The binder covers a mostly helical patch on a thioredoxin family protein from Saccharibacillus, where charged and polar side chains lie beside nonpolar ones. It is a minibinder of 80 residues, and its second and third helices face this surface.

The target sequence, possibly one domain of the protein: MRPPQHVRNSVRGQAGTCHLASRFHAGRRPQTRRGGAIAVVRESTERELLGWIEAGERRIIVFGHTPFCGTCRVARRMLEVVEQMNPEIDIYALDLNFAPEFIQKYRVRSTPSLSVFEPGTRGEPRTAYAMQSVPYLLDFIG

The starting binder: DKFKKVMKVLDKMVKELEKAAENGADRAEIDKLFDKAQDKITEAIGDARANGDDEDDKKKIRKLLKIFDKVIEIYEKSQQ

Modelled complex:
Amino acid sequence: MRPPQHVRNSVRGQAGTCHLASRFHAGRRPQTRRGGAIAVVRESTERELLGWIEAGERRIIVFGHTPFCGTCRVARRMLEVVEQMNPEIDIYALDLNFAPEFIQKYRVRSTPSLSVFEPGTRGEPRTAYAMQSVPYLLDFIG
Amino acid sequence: DKFKKVMKVLDKMVKELEKAAENGADRAEIDKLFDKAQDKITEAIGDARANGDDEDDKKKIRKLLKIFDKVIEIYEKSQQ
Repeated sequence: MRPPQHVRNSVRGQAGTCHLASRFHAGRRPQTRRGGAIAVVRESTERELLGWIEAGERRIIVFGHTPFCGTCRVARRMLEVVEQMNPEIDIYALDLNFAPEFIQKYRVRSTPSLSVFEPGTRGEPRTAYAMQSVPYLLDFIG
Repeated sequence: DKFKKVMKVLDKMVKELEKAAENGADRAEIDKLFDKAQDKITEAIGDARANGDDEDDKKKIRKLLKIFDKVIEIYEKSQQ
């Protein structure tokens, strides 16, 4: 499986070199190391995510965060464990300071947030704001 | 057995993190100890999943997630 490329563009920059969705491969992969060899809960741009959500070809899971949010740090660590436990789950981090369209379109009201876009739901996500535990997040994602 | 040894290692890591938090260790030291514990828990979960889906493996995973809840709790307290 090849994860999507992390692109550190400005909010108004283009993610034009990022192609639609890194292919999610159903299958078993080795345990990934945190913060080292393989990025988990990878940072993505608003443009990439909106494009993937609009295509609607696969599940897209978005972790909304900001740099000065202490509870976001804890939530990210929980989501890292979620992703390690379920190799078929890809979680994309989105800095909400640079995501005004995402916020407006999907009514994101708080950080941290976790929005799950199922294929075929026409861009209507399920969103959680309470990042209580890894088991809670596993149940929410489903 | 191997899982029992892992649990003993994790117990030691949690106690080390608790002591560091109580002693007012700086952010970098707390983050290092948290990362070490998280990496060990994640590795152990992966090992349990590689063995299969039986109830014993699920029970091991639940125990590991409870330890992670404890690690999170200690970390949150250290941030206050």

All structures and binding effects here are computed, so however plausible they look, none has been measured. Each variant is made from, and compared with, the best design so far, called the template.

## Variant 1: R49K and L65M

The binder's Arg49, on helix 2, lies against target Met85 and hydrogen-bonds to its backbone. Leu65, on helix 3, touches target Met85 and Val134. Together, R49K and L65M are predicted to diminish binding sharply. No reliable pose emerges, and these two mild-looking changes cannot be judged separately here. The template stays.

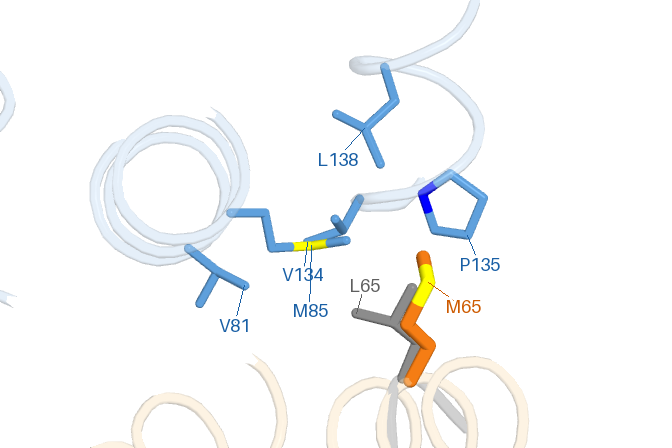
L65M on the template's pose near target Met85, Val134 and Pro135, with the old side chain gray, the new one orange and target residues blue. Throughout, dashed lines are the polar contacts of just the one model drawn; the text goes by what most predictions agree on, which may be fewer bonds.

## Variant 2: Y75H

Tyr75, on binder helix 3, rests on target Val74. With Y75H, predicted affinity is much lower, and the change is dropped. The binder shifts, His75 only grazes target Arg73, and binder Ile72 loses contact with Val74. A smaller, more polar ring probably covers this nonpolar spot poorly.

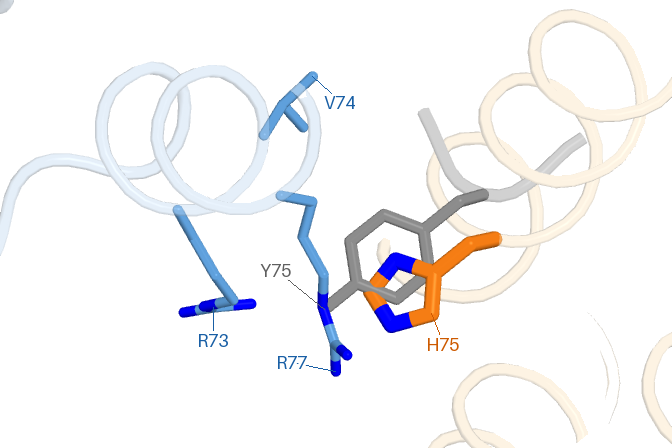
Y75H beside target Arg73, Val74 and Arg77.

## Variant 3: R49E

R49E reverses the charge of the binder residue that bonds to the backbone of target Met85. The variant is predicted to bind far more weakly and is discarded. It has no dependable pose, but chemistry suggests a reason: arginine can donate a hydrogen bond to a backbone carbonyl, whereas charged glutamate cannot.

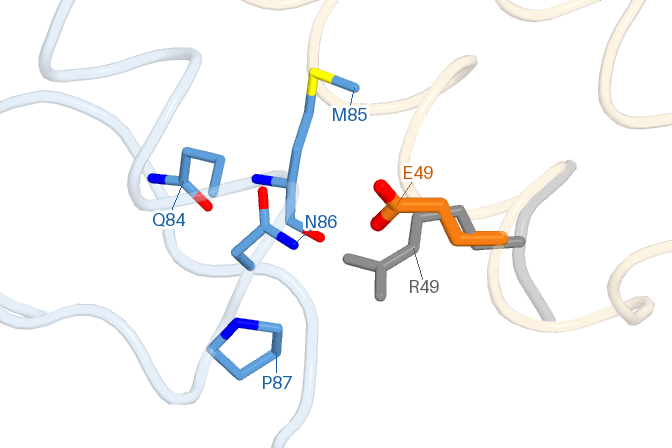
R49E on the template's pose, near target Gln84, Met85 and Asn86.

## Variant 4: K5R and R49K

Lys5, on binder helix 1, has no lasting contact with the target, while Arg49 holds target Met85. The pair K5R and R49K is predicted to boost binding, and both enter the template. Arg5 also makes no steady contact, and Lys49 keeps both the backbone bond and the packing. These contacts do not explain the gain, and neither change can claim it alone. Since lysine is tolerated here, L65M becomes the likelier cause of the loss in variant 1.

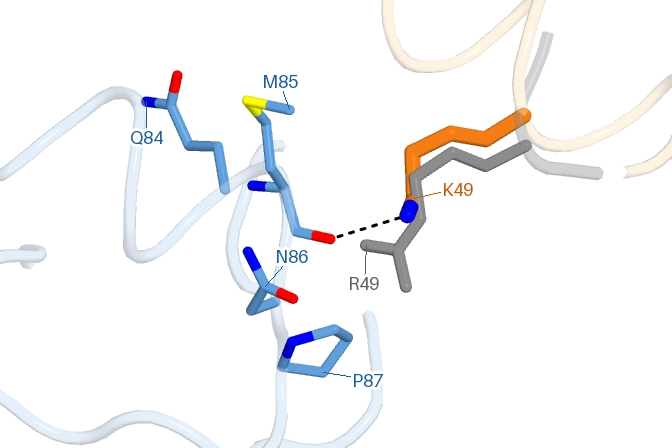
R49K near target Gln84, Met85 and Asn86.

## Variant 5: L65E and F68E

Binder Leu65 touches target Met85, Val134 and Pro135, and Phe68 nestles among target Arg77, Met78, Val81 and Val134. Making both glutamate is expected to hurt badly, so the template stands. The binder finds no convincing pose, probably because burying two charges against a largely nonpolar surface means stripping away their water with little in return.

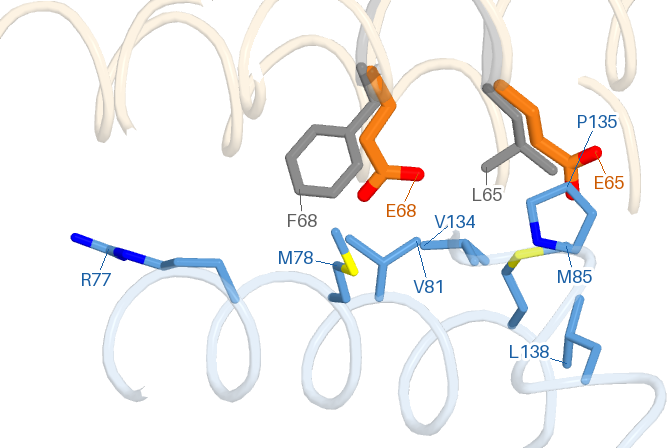
L65E and F68E on the template's pose, near target Met78, Val81, Met85 and Val134.

## Variant 6: D35L and F68M

D35L removes a salt bridge from binder helix 2 to target Arg77, and F68M replaces the ring beside target Met78 and Val81. This variant is far inferior by the computed score and is set aside. Its placement is uncertain. The lost charge pair, the exchange of a rigid ring for a flexible chain, or both could be responsible.

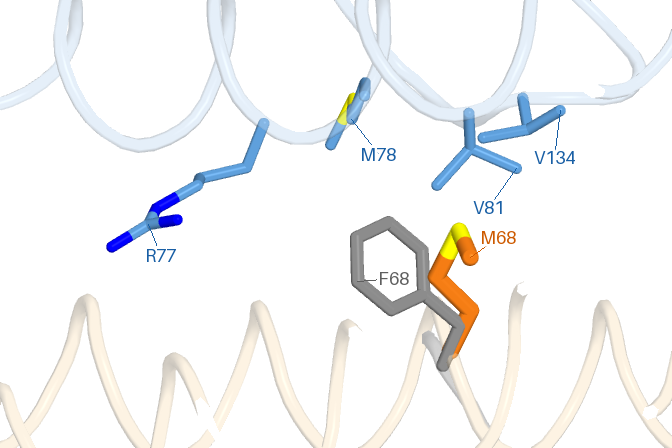
F68M on the template's pose, among target Arg77, Met78, Val81 and Val134.

## Variant 7: D69L

Asp69, on binder helix 3, only brushes target Ser133. Predicted affinity is far lower with D69L, which is not kept. No trustworthy pose remains, and the faint original contact does not explain so large a loss.

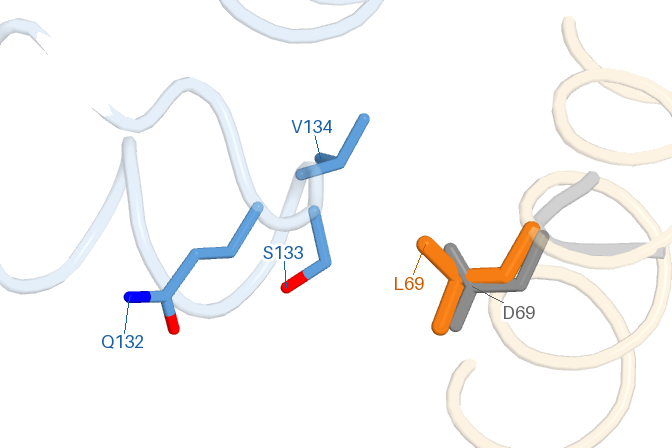
D69L on the template's pose, near target Gln132, Ser133 and Val134.

## Variant 8: T42V

Thr42, on binder helix 2, sits against target Val81 and Gln84. T42V swaps its hydroxyl for a methyl group. The variant is predicted to bind more tightly and becomes the template. Val42 keeps both partners as the pose shifts, and new hydrogen bonds join binder Gln38 to target Gln84 and binder Gln79 to target Arg73. A nonpolar side chain of the same shape likely suits Val81 better, though the new bonds may contribute too.

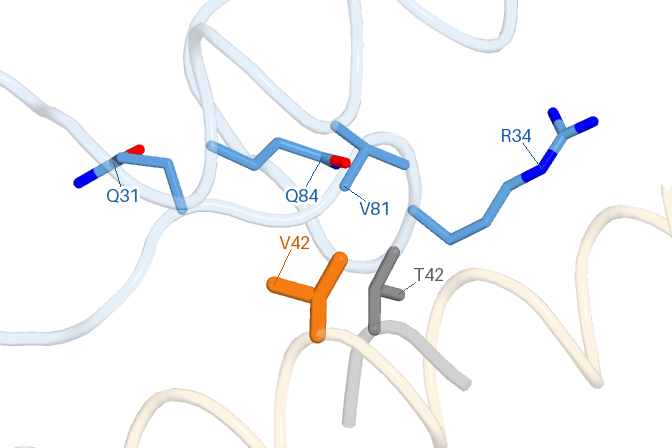
T42V beside target Val81 and Gln84.

## Variant 9: R27V

Arg27, on binder helix 2, lies close to another positive charge, target Arg73. R27V leaves predicted affinity about the same, so the template keeps arginine. Val27 has no steady partner on the target. Any repulsion was perhaps weak, since flexible charged side chains can move apart in water.

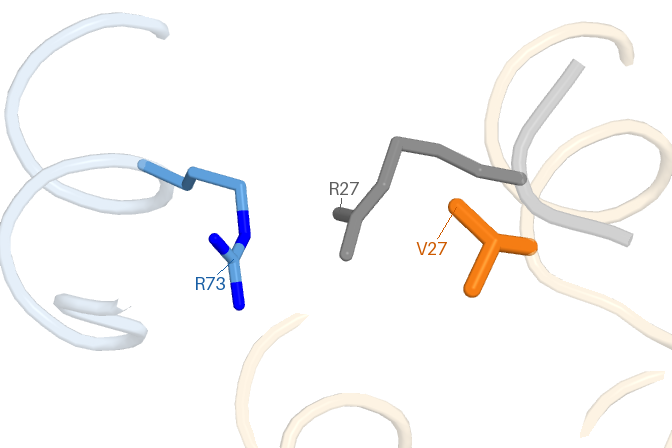
R27V near target Arg73.

## Variant 10: D35G and L65P

In this template, binder Asp35 forms salt bridges with target Arg33 and Arg77, and Leu65 contacts target Met85, Val134 and Pro135. D35G with L65P is predicted to diminish binding severely, and neither is retained. There is no settled pose. Besides removing contacts, both changes may weaken their helices: glycine loosens the backbone, and proline lacks the amide hydrogen that helical bonding uses.

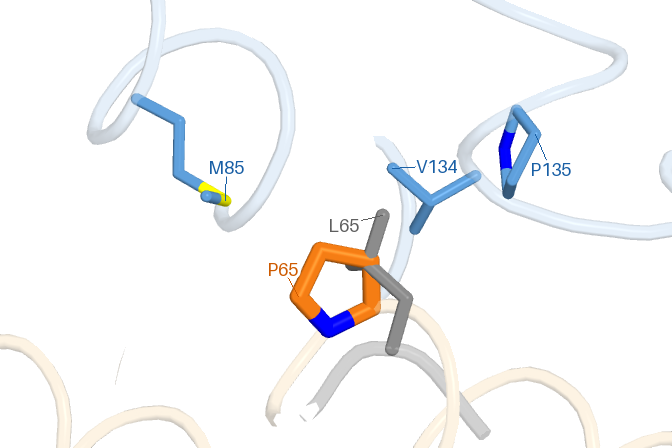
L65P near target Met85, Val134 and Pro135.

## Variant 11: Y75F

Y75F takes the hydroxyl off the binder ring that now leans on target Arg73 and Val74. The computed score scarcely moves, and tyrosine stays. Phe75 keeps both contacts and also reaches target Arg77. Read alongside Y75H, this suggests that a large, hydrophobic ring matters and the hydroxyl is dispensable.

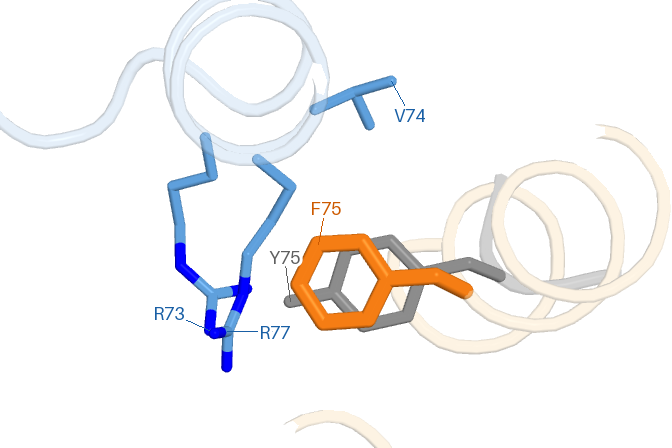
Y75F beside target Arg73, Val74 and Arg77.

## Variant 12: V42N and E76V

Binder Val42 meets target Val81 and Gln84, while Glu76, on helix 3, touches target Val74. Combining V42N and E76V is expected to hurt greatly, and the template is unchanged. The model cannot place this binder with confidence. A polar amide at 42 would undo the nonpolar match suggested by T42V, but E76V may share the blame.

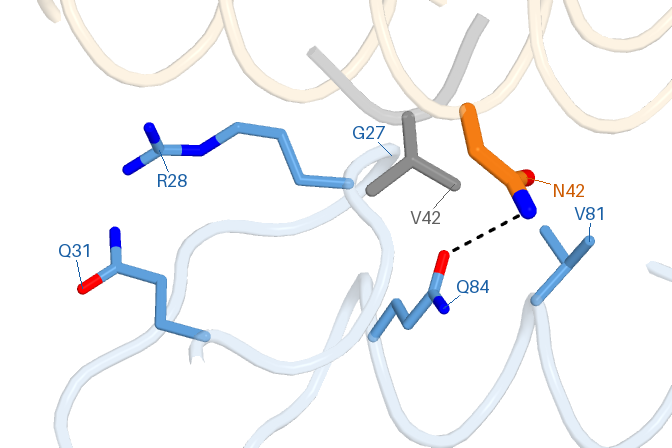
V42N near target Val81 and Gln84.

## Variant 13: D39E

Asp39, on binder helix 2, skims target Thr32, Arg33 and Arg34. Lengthening it with D39E is predicted to make little difference, and the change is not adopted. Glu39 has the same charge and similarly light contact, now with target Arg34 and Gly35, so the extra reach appears to add little.

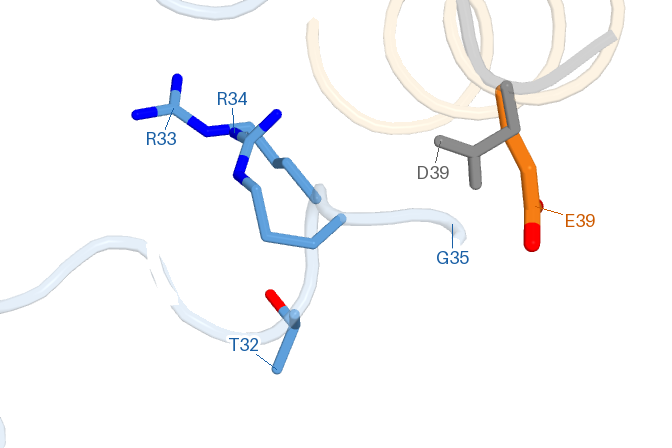
D39E near target Thr32, Arg33, Arg34 and Gly35.

## Variant 14: L65A

L65A trims the binder side chain that covers target Met85, Val134 and Pro135. The variant is predicted to bind much more weakly, so leucine stays. No credible pose is found. This change isolates position 65, and alanine is probably too short to fill the space. Every variant that replaces Leu65, even with methionine, fares poorly, hinting that shape matters as well as hydrophobicity.

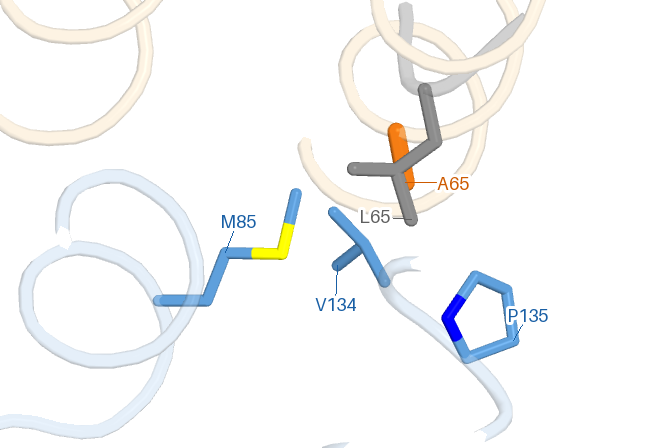
L65A near target Met85, Val134 and Pro135.

## Variant 15: F34W and D39S

On binder helix 2, Phe34 lies against target Arg77, and Asp39 lightly touches target residues 32 to 34. With F34W and D39S, predicted affinity is markedly lower, and both are left behind. Trp34 reaches target Val74 as well as Arg77, while Ser39 has no stable contact. The pose shifts: binder Asp31 loses its salt bridge to Arg77, and Gln38 moves onto Arg77, giving up target Glu80 and Val81. Binder Lys49 gains packing on target Met85. The bulkier ring may displace the helix, though the lost charge could also matter.

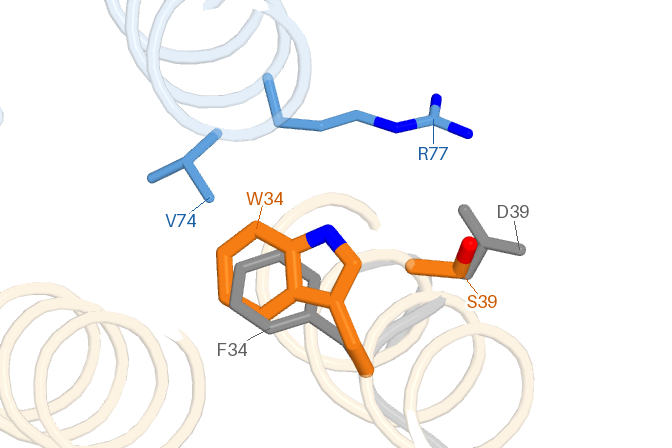
F34W and D39S, with the template laid onto the new pose and target Val74 and Arg77 drawn.

## Variant 16: Q38A

Gln38, on binder helix 2, hydrogen-bonds to target Glu80 and Gln84 and touches Val81. Q38A is predicted to boost binding and joins the template. Ala38 rests on target Arg77 in a shifted pose, where binder Asp31 gains packing against target Arg73, and Phe34 against Arg73 and Val74. Binder Arg27 leaves the like charge of Arg73, while the Asp31 bridge to Arg77 and the binder's Ile45 contact with target Met85 are lost. The small side chain may let the helix seat better, outweighing the hydrogen bonds it gives up.

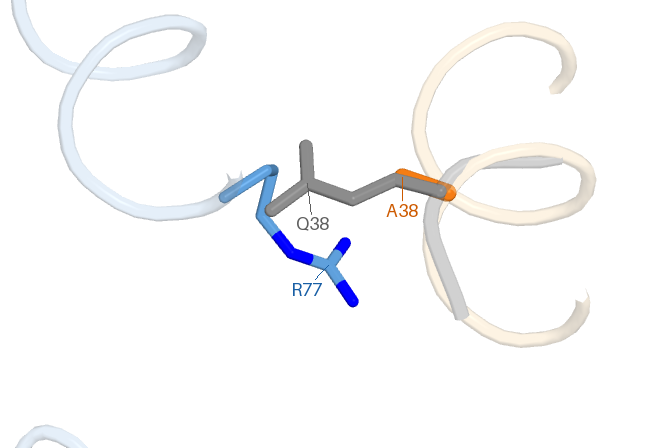
Q38A beside target Arg77, with the previous template laid onto the new pose.

## Variant 17: I45V

I45V shortens a side chain on binder helix 2 that contacts target Val81. Predicted affinity is essentially level, and isoleucine stays. Val45 still meets Val81 and also touches target Gln84, so either branched side chain seems adequate.

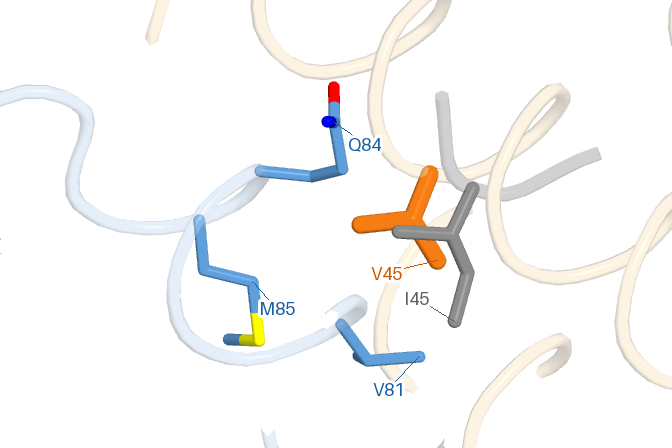
I45V near target Val81, Gln84 and Met85.

## What this target wants

The best design is variant 16, carrying K5R, Q38A, T42V and R49K. It has a confidently modelled interface and is predicted to bind far more tightly than the starting binder.

Its sequence: DKFKRVMKVLDKMVKELEKAAENGADRAEIDKLFDKAADKIVEAIGDAKANGDDEDDKKKIRKLLKIFDKVIEIYEKSQQ

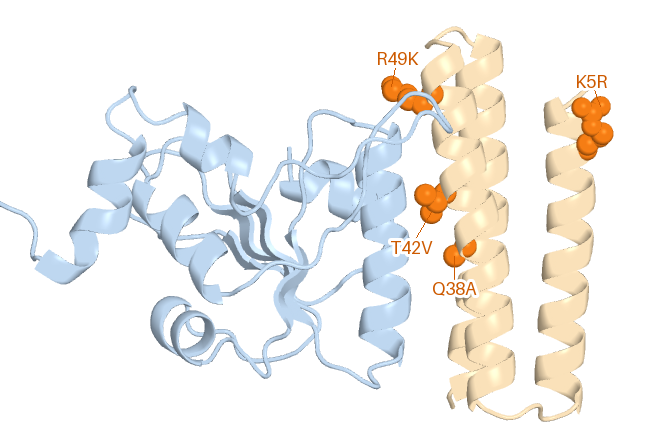
The final complex, with the target pale blue, the binder pale orange and the side chains that differ from the start as orange spheres.

The predictions favor a nonpolar face on binder helix 3, with Leu65, Phe68 and Ile72 covering target Val74, Met78, Val81, Met85 and Val134. The evidence is firmest for leucine at 65, since Phe68 is only changed in pairs and Ile72 never. Position 75 suits tyrosine or phenylalanine against target Arg73 and Val74.

On helix 2, they favor a small residue at 38, valine at 42, isoleucine or valine at 45, and a positive hydrogen-bond donor at 49 for the backbone of target Met85. In the final model, binder Asp31, Asp35 and Asp39 pair with target Arg73 or Arg77, and Phe34 lies against both arginines.

The changes they disfavor are shrinking Leu65, histidine at 75, glutamate at 49 and, for unclear reasons, leucine at 69. Paired changes also argue for caution with charges on the nonpolar face, helix-breaking residues, loss of Asp35, a polar side chain at 42 and extra bulk at 34.